The target is a C-type lectin domain-containing protein from oysters (Ostreidae), possibly just one domain of it: MKLLFVLFLKAFVASATQCPGGWAPHASSCYAFETSAREHWAMASYFCSLHEAYLVEINSATENDFLIKHLTAMGVNADFWIGLTDDSMEGTWEWLPAGANPGYTAWAPGQPDNGHNEDCALLSHSRNYLWNDDQCDNSHYFICEKEANHGNSIIIG

Our starting design is a helical minibinder of 85 residues: GPTWLEALVARATEAIAALRADPTPETLEVARRVIKLASDYDDAVDEVNAAVGERPDDDPLVRADKRNHRKLRAVVARGKRLLAQ

The two are predicted to dock like this:
């Protein structure tokens, strides 16, 4: 009796990251590097929200490295807001809107120093885009992030 | 997850409640920071609306955003009154 072998052919769904024009893809996200105007942190946050996005949340070294490489290639000698803010006296930083404390960090040496109401974080050009804190009312360029749309395709291998 | 407005309303509400329950230098400073951030966001929304007009509210998502913005404005007003004492 020939063995009825049920070949479980798993359809391999290869996800292609799809981003709007002008947004750079990385992993499951799309990134916009906004350099048309410098904005204070709250306005930058609102601008991102108008595109169904948020100020970038940096959750890993590979994500941080991607951002630094992109900023370096742009050649814009300026600082960029990220979505990290401190709303406590104990220096407790959180990503917004997620509300999560950072697991991964890339603070410049000696930062954050919690001096003089510096409650928002940025990628500092003068510090090779390591993280620095600044007053949220100061105006900087910024990075928006949103989830990518996945174009699913079936790969039979 | 919550929208940006929902998260900010919740955070501001919590900061006000904590300050009322236990007024210390710590709860006062947290409330100041959170209400400042919420107020700056409210101002940003108003600035964009003044420049380009309000979004039409025939979209459920726009209506939800406008409801949450009204909540944010209310909590900011409550927080500013409390902090002025």
């Amino acid at each position: 009796m020939k063995l009825l072998f049920v070949l479980f052919l798993k359809a391999f769904v290869a996800s292609a990251t799809q981003c709007p024009g002008g947004w750079a893809p990385h992993a499951s996200s799309c990134y916009a590097f906004e350099t048309s105007a410098r904005e204070h942190w709250a306005m930058a946050s609102y601008f991102c929200s108008l595109h169904e996005a948020y100020l970038v949340e940096i959750n890993s070294a590979t994500e941080n490295d991607f951002l630094i490489k992109h900023l370096t290639a742009m050649g814009v000698n300026a600082d960029f807001w990220i979505g990290l803010t401190d709303d406590s006296m104990e220096g407790t930083w959180e990503w917004l809107p997620a509300g999560a404390n950072p697991g991964y960090t890339a603070w410049a040496p000696g930062q954050p120093d919690n001096g003089h109401n510096e409650d928002c974080a940025l990628l500092s050009h003068s510090r090779n885009y390591l993280w620095n804190d600044d007053q949220c009312d100061n105006s900087h360029y910024f990075i928006c992030e949103k989830e990518a749309n996945h174009g699913n395709s079936i790969i039979i291998g | 997850g919550p929208t940006w407005l929902e998260a900010l309303v919740a955070r501001a509400t919590e900061a006000i409640a904590a300050l009322r329950a236990d007024p210390t230098p710590e709860t006062l400073e947290v409330a100041r920071r959170v209400i400042k951030l919420a107020s700056d966001y409210d101002d940003a929304v108003d600035e964009v609306n003044a420049a380009v007009g309000e979004r039409p509210d025939d979209d459920p998502l726009v209506r939800a955003d406008k409801r949450n913005h009204r909540k944010l404005r209310a909590v900011v007003a409550r927080g500013k009154r409390l902090l002025a004492q």

The site has two characters. A target helix offers W41, M43 and Y46 for nonpolar packing, with L96 and P97 nearby, while the adjoining loops carry the acidic D86, D87, E94 and E118. The binder meets both with its first two helices. Every structure here is computed, and every outcome comes from comparing predicted interfaces, with nothing measured. Substitutions are always in the binder, and we compare each variant with the baseline, the best design so far.

We begin with E to M at position 26, R to Y at position 33 and Y to T at position 41. E26 rests on target M89, R33 forms salt bridges with target D86 and D119, and Y41 contacts target S45, Y46 and S49. The prediction is essentially unchanged. Y33 hydrogen bonds to target T85, while M26 and T41 only graze the surface. New packing by binder W4 and L5 on target Y46 may offset the losses. We keep the starting design.

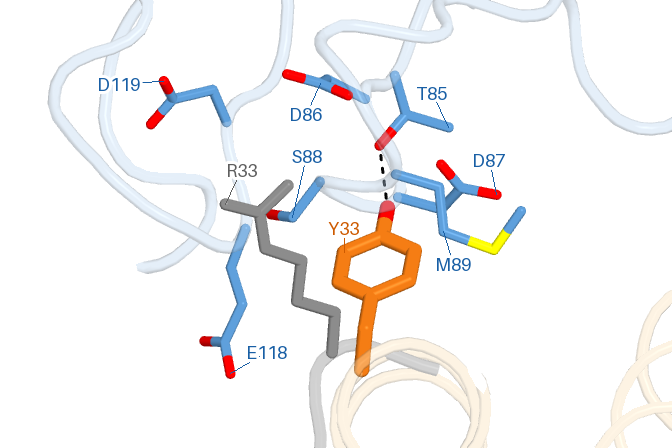
R to Y at position 33 near target T85, D86 and D119, with the old side chain gray, the new one orange and target residues blue. Throughout, dashed lines are the polar contacts of just the one model drawn; the text goes by what most predictions agree on, which may be fewer bonds.

Next come L to R at position 37, where leucine lies against target W41, and Y to V at position 41, again removing that ring from the target helix. This variant comes out ahead in the prediction and becomes the baseline. R37 still meets target W41 and adds a salt bridge to D87, while V41 brushes target A42. Pairing with an acidic loop plausibly helps, though the two effects cannot be separated.

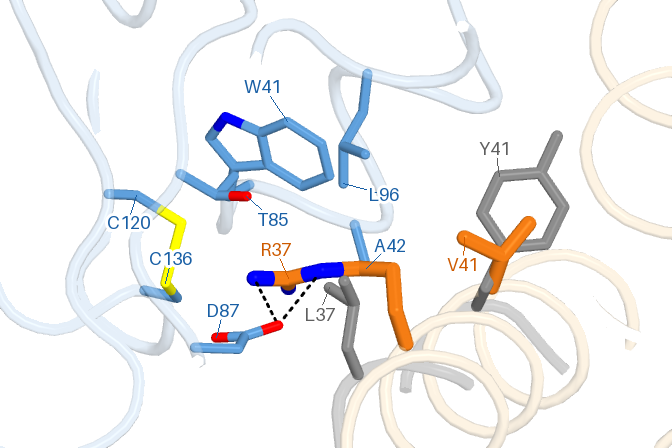
L to R at position 37 and Y to V at position 41, with target W41, A42 and D87.

Now take G to R at position 1 and V to R at position 34. Neither old residue has a steady partner in the baseline. The pair is predicted to stabilize the complex greatly, and both carry forward. R1 hydrogen bonds to target Y54, and R34 to target S88. Long, positive side chains probably suit this acidic surface, reaching partners that shorter ones miss.

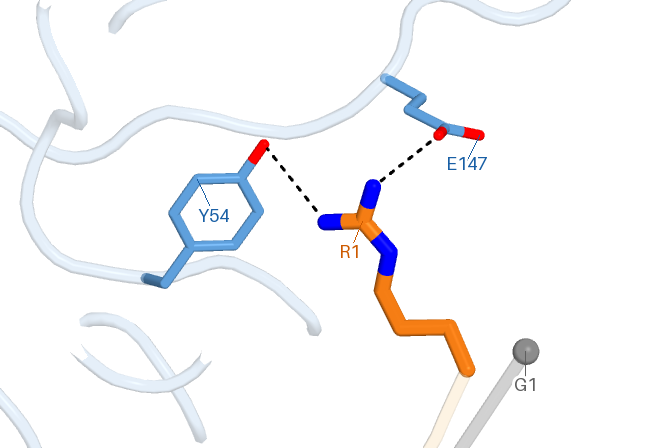
G to R at position 1, with target Y54 and E147.

Consider W to L at position 4, R to L at position 37 and V to I at position 45. W4 spans target W41, S45, S49 and P97, R37 engages target W41, T85 and D87, and V45 touches target Y46. The combination outperforms the baseline in silico and replaces it. L4 settles on target S45, Y46 and S49, I45 stays on Y46, and the restored L37 keeps only W41. A better fit along the target helix may outweigh the lost salt bridge.

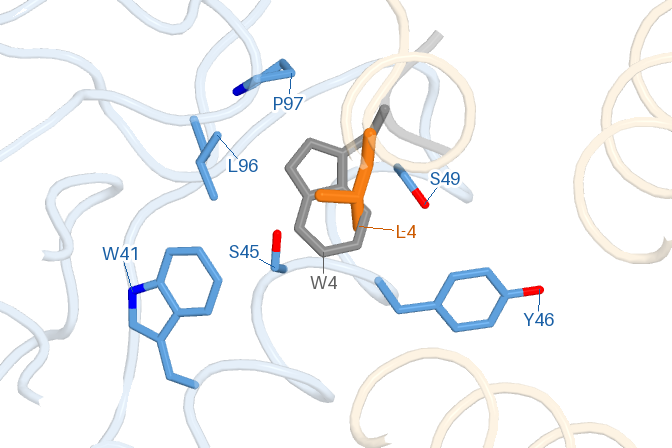
W to L at position 4, with target W41, S45, Y46 and S49.

We turn to E to V at position 26, I to L at position 45 and D to S at position 65. E26 sits on target M89 and I45 on target Y46, which D65 just reaches from the third helix. The variant comes out far behind in the prediction and is dropped. The binder cannot be placed with confidence, so there are no reliable contacts to explain why.

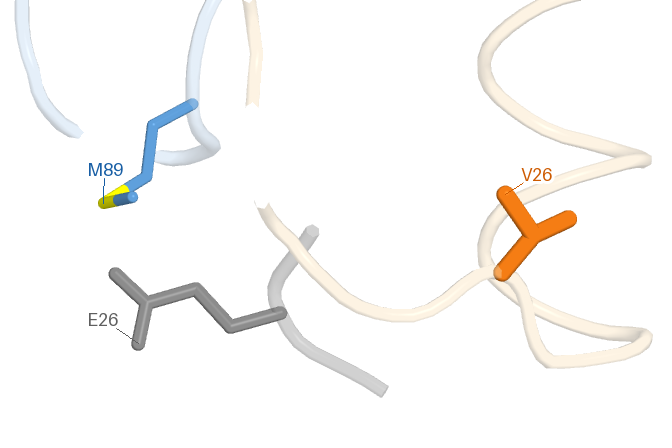
E to V at position 26 near target M89, with the variant laid onto the baseline's pose.

What about T to V at position 3 and I to W at position 45? T3 skims target P97, and I45 leans on target Y46. In silico it is roughly a tie, so the baseline stands. V3 remains peripheral, while W45 both packs against target Y46 and hydrogen bonds to it. There appears to be room for a large ring here, without a clear benefit.

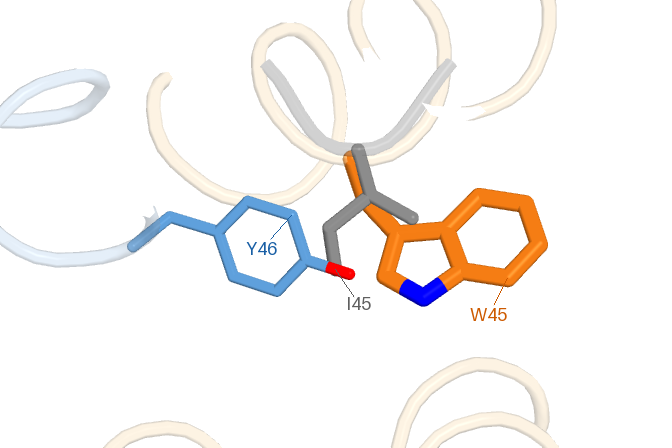
I to W at position 45, with target Y46.

Another variant pairs A to W at position 44 with D to V at position 65. A44 nestles against target M43, and D65 lightly touches target Y46. Together they are predicted to destabilize the complex severely. W44 reaches target H40 as well as M43, but V65 has no steady partner, and binder R33, R34 and V41 each lose some packing. The bulky ring may be nudging the second helix out of place.

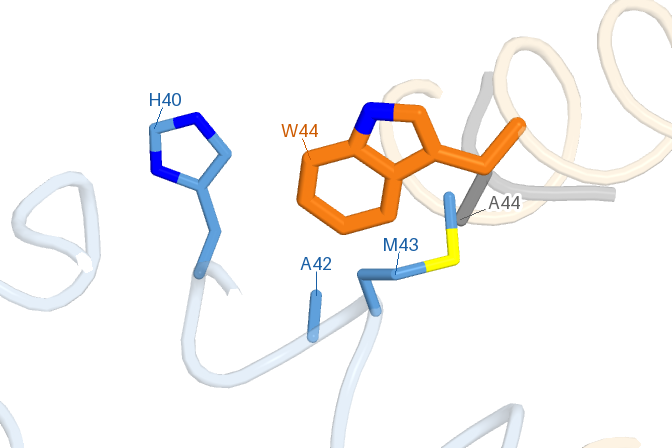
A to W at position 44, with target H40, A42 and M43.

From the same baseline, try R to M at position 1 and L to V at position 37. R1 lies along target Y54 and P97 and forms a salt bridge with E57, while L37 touches target W41. The prediction hardly moves, and neither is kept. M1 covers target Y54, P97 and A98, and V37 shifts to target D87. Packing at position 1 may be able to stand in for charge.

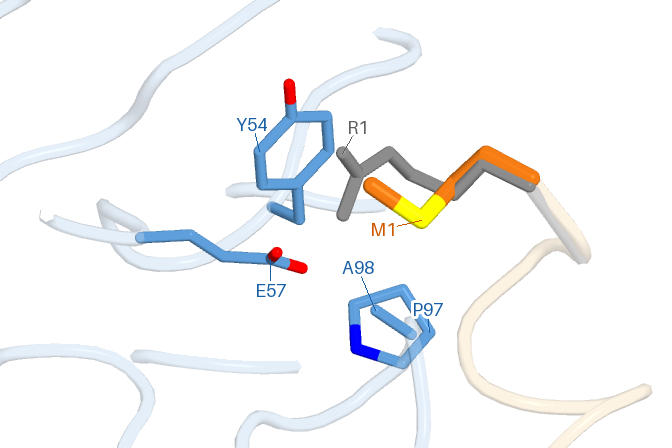
R to M at position 1, with target Y54, E57, P97 and A98.

Here we have A to F at position 44 and V to M at position 48. Both old residues touch target M43, and V48 also meets target Y46. This variant underperforms in silico. F44 contacts target M43 and Y46, while M48 trades M43 for target L50. Binder E47 loses M43 too, suggesting that the added bulk disturbs the fit around that methionine.

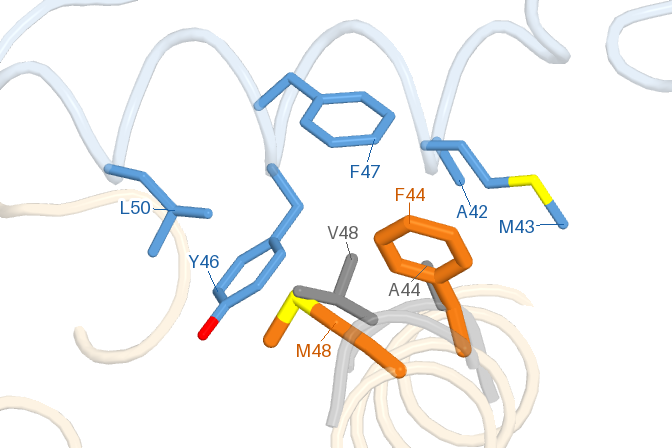
A to F at position 44 and V to M at position 48, with target M43, Y46 and L50.

Then come I to T at position 45 and R to H at position 55. I45 packs against target Y46, and R55, in a loop, brushes target Y46 and L50. The pair comes out behind in the prediction. T45 still meets the tyrosine, but H55 has no steady contact. The smaller, more polar threonine may cover that ring less well.

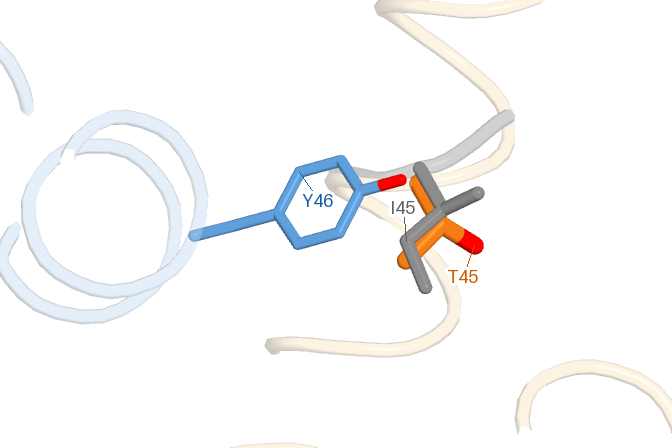
I to T at position 45, with target Y46.

Now consider V to N at position 30 and A to Y at position 44. V30 grazes target S88 and M89, and A44 rests on target M43. The result underperforms by a wide margin in silico. N30 stays marginal and Y44 hydrogen bonds to target H40, but binder R33 loses target M89 and E90, and R34 loses its hydrogen bond to target S88. Again, a ring at position 44 seems to gain local contacts at a cost elsewhere.

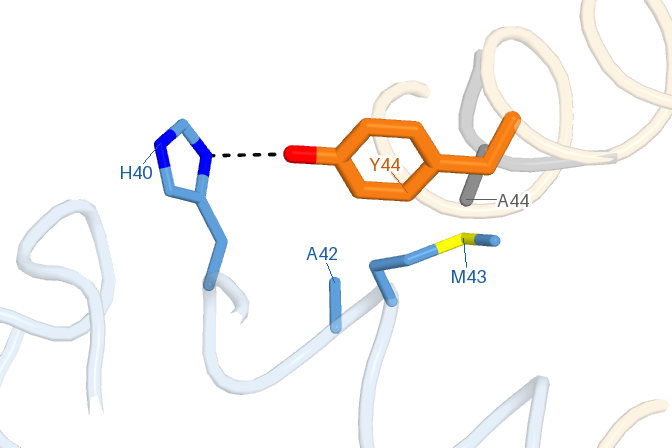
A to Y at position 44, with target H40, A42 and M43.

With T to S at position 3 and V to R at position 30, we change residues that only skim the target, T3 at P97 and V30 at S88 and M89. The variant comes out about level in the prediction, leaving the baseline in place. R30 packs against target S88, and S3 remains marginal. Both positions probably lie too near the rim to contribute much.

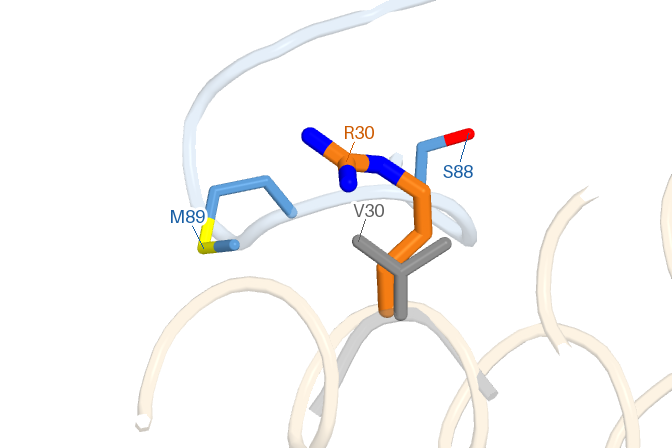
V to R at position 30, with target S88 and M89.

Next are A to D at position 7 and I to K at position 45, where the old residues touch target P97 and Y46 respectively. These substitutions are predicted to destabilize the complex greatly. D7 hydrogen bonds to the backbone of target A98, and K45 to target Y46, while binder R33 and R34 lose some packing. The new bonds probably fail to repay the cost of drawing charged groups out of water.

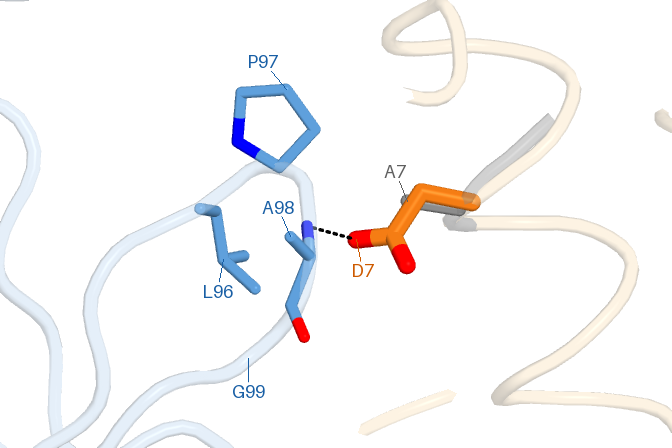
A to D at position 7, with target P97 and A98.

Take R to Y at position 1 and L to Y at position 61. R1 engages target Y54, E57 and P97, and L61 just reaches target E52. Predicted stability is about the same, so neither carries forward. Y1 retains the packing and hydrogen bonds to target E57, while Y61 lies against target E52. Position 1 again appears to accept varied side chains with enough reach.

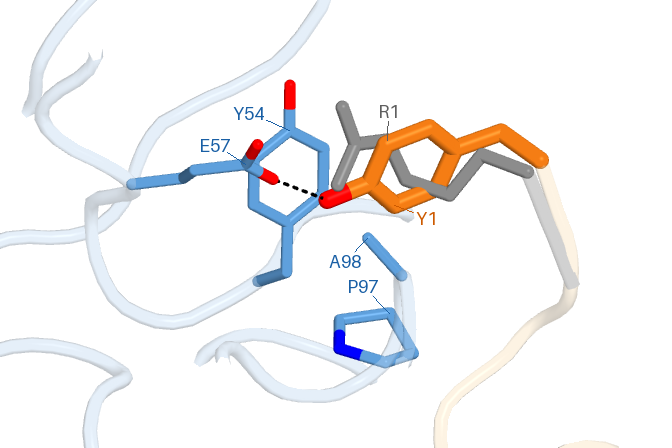
R to Y at position 1, with target Y54, E57, P97 and A98.

We move to K to L at position 36 and I to P at position 45. K36 contacts target E118, and I45 target Y46. In the prediction, this variant falls far behind. L36 keeps its partner, but P45 loses steady contact with the target. Proline lacks a backbone amide hydrogen and may distort the helix, and removing a positive charge beside the acidic loops could add to the cost.

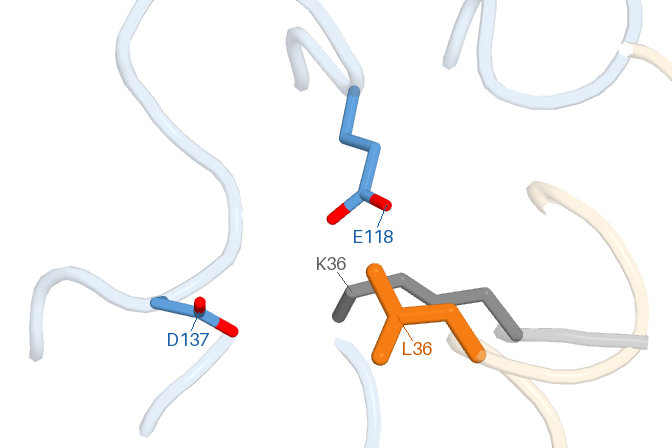
K to L at position 36, with target E118 and D137.

The best design overall is therefore the fourth variant: RPTLLEALVARATEAIAALRADPTPETLEVARRRIKLASDVDDAIDEVNAAVGERPDDDPLVRADKRNHRKLRAVVARGKRLLAQ

It differs from the start by R1, L4, R34, V41 and I45, and comes out far ahead of it in the prediction, with a confidently modelled interface.

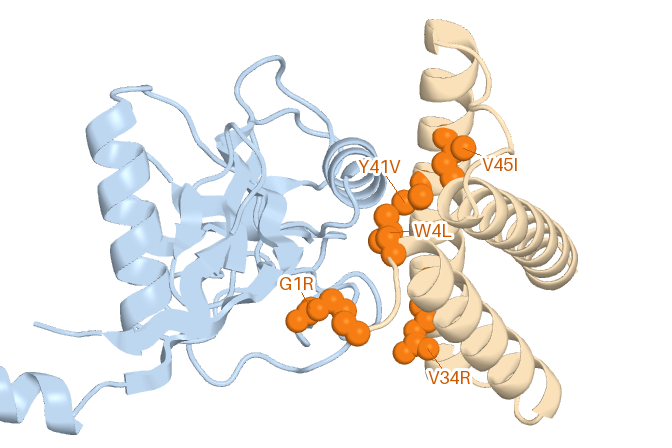
The whole final complex, with the target pale blue, the binder pale orange and side chains that differ from the start as orange spheres.

So what does this target want? Against its helix, the predictions favor moderately sized nonpolar side chains: binder L4, I45 and V48 around target Y46, L37 on target W41, V41 on target A42, and a small A44 against target M43. Toward its loops, they favor long polar reach, with binder R11 and R33 pairing with target E94 and D86, and R34 bonding to target S88. At position 1, arginine, methionine and tyrosine all appear to serve against target Y54 and P97.

The predictions argue against aromatic rings at position 44, against threonine, lysine or proline at position 45, and possibly against an acid at position 7 or replacing binder D65. These substitutions always came with others, so each warning is an inference. Above all, the predictions favor preserving the fit across both helix and loops over adding one attractive contact.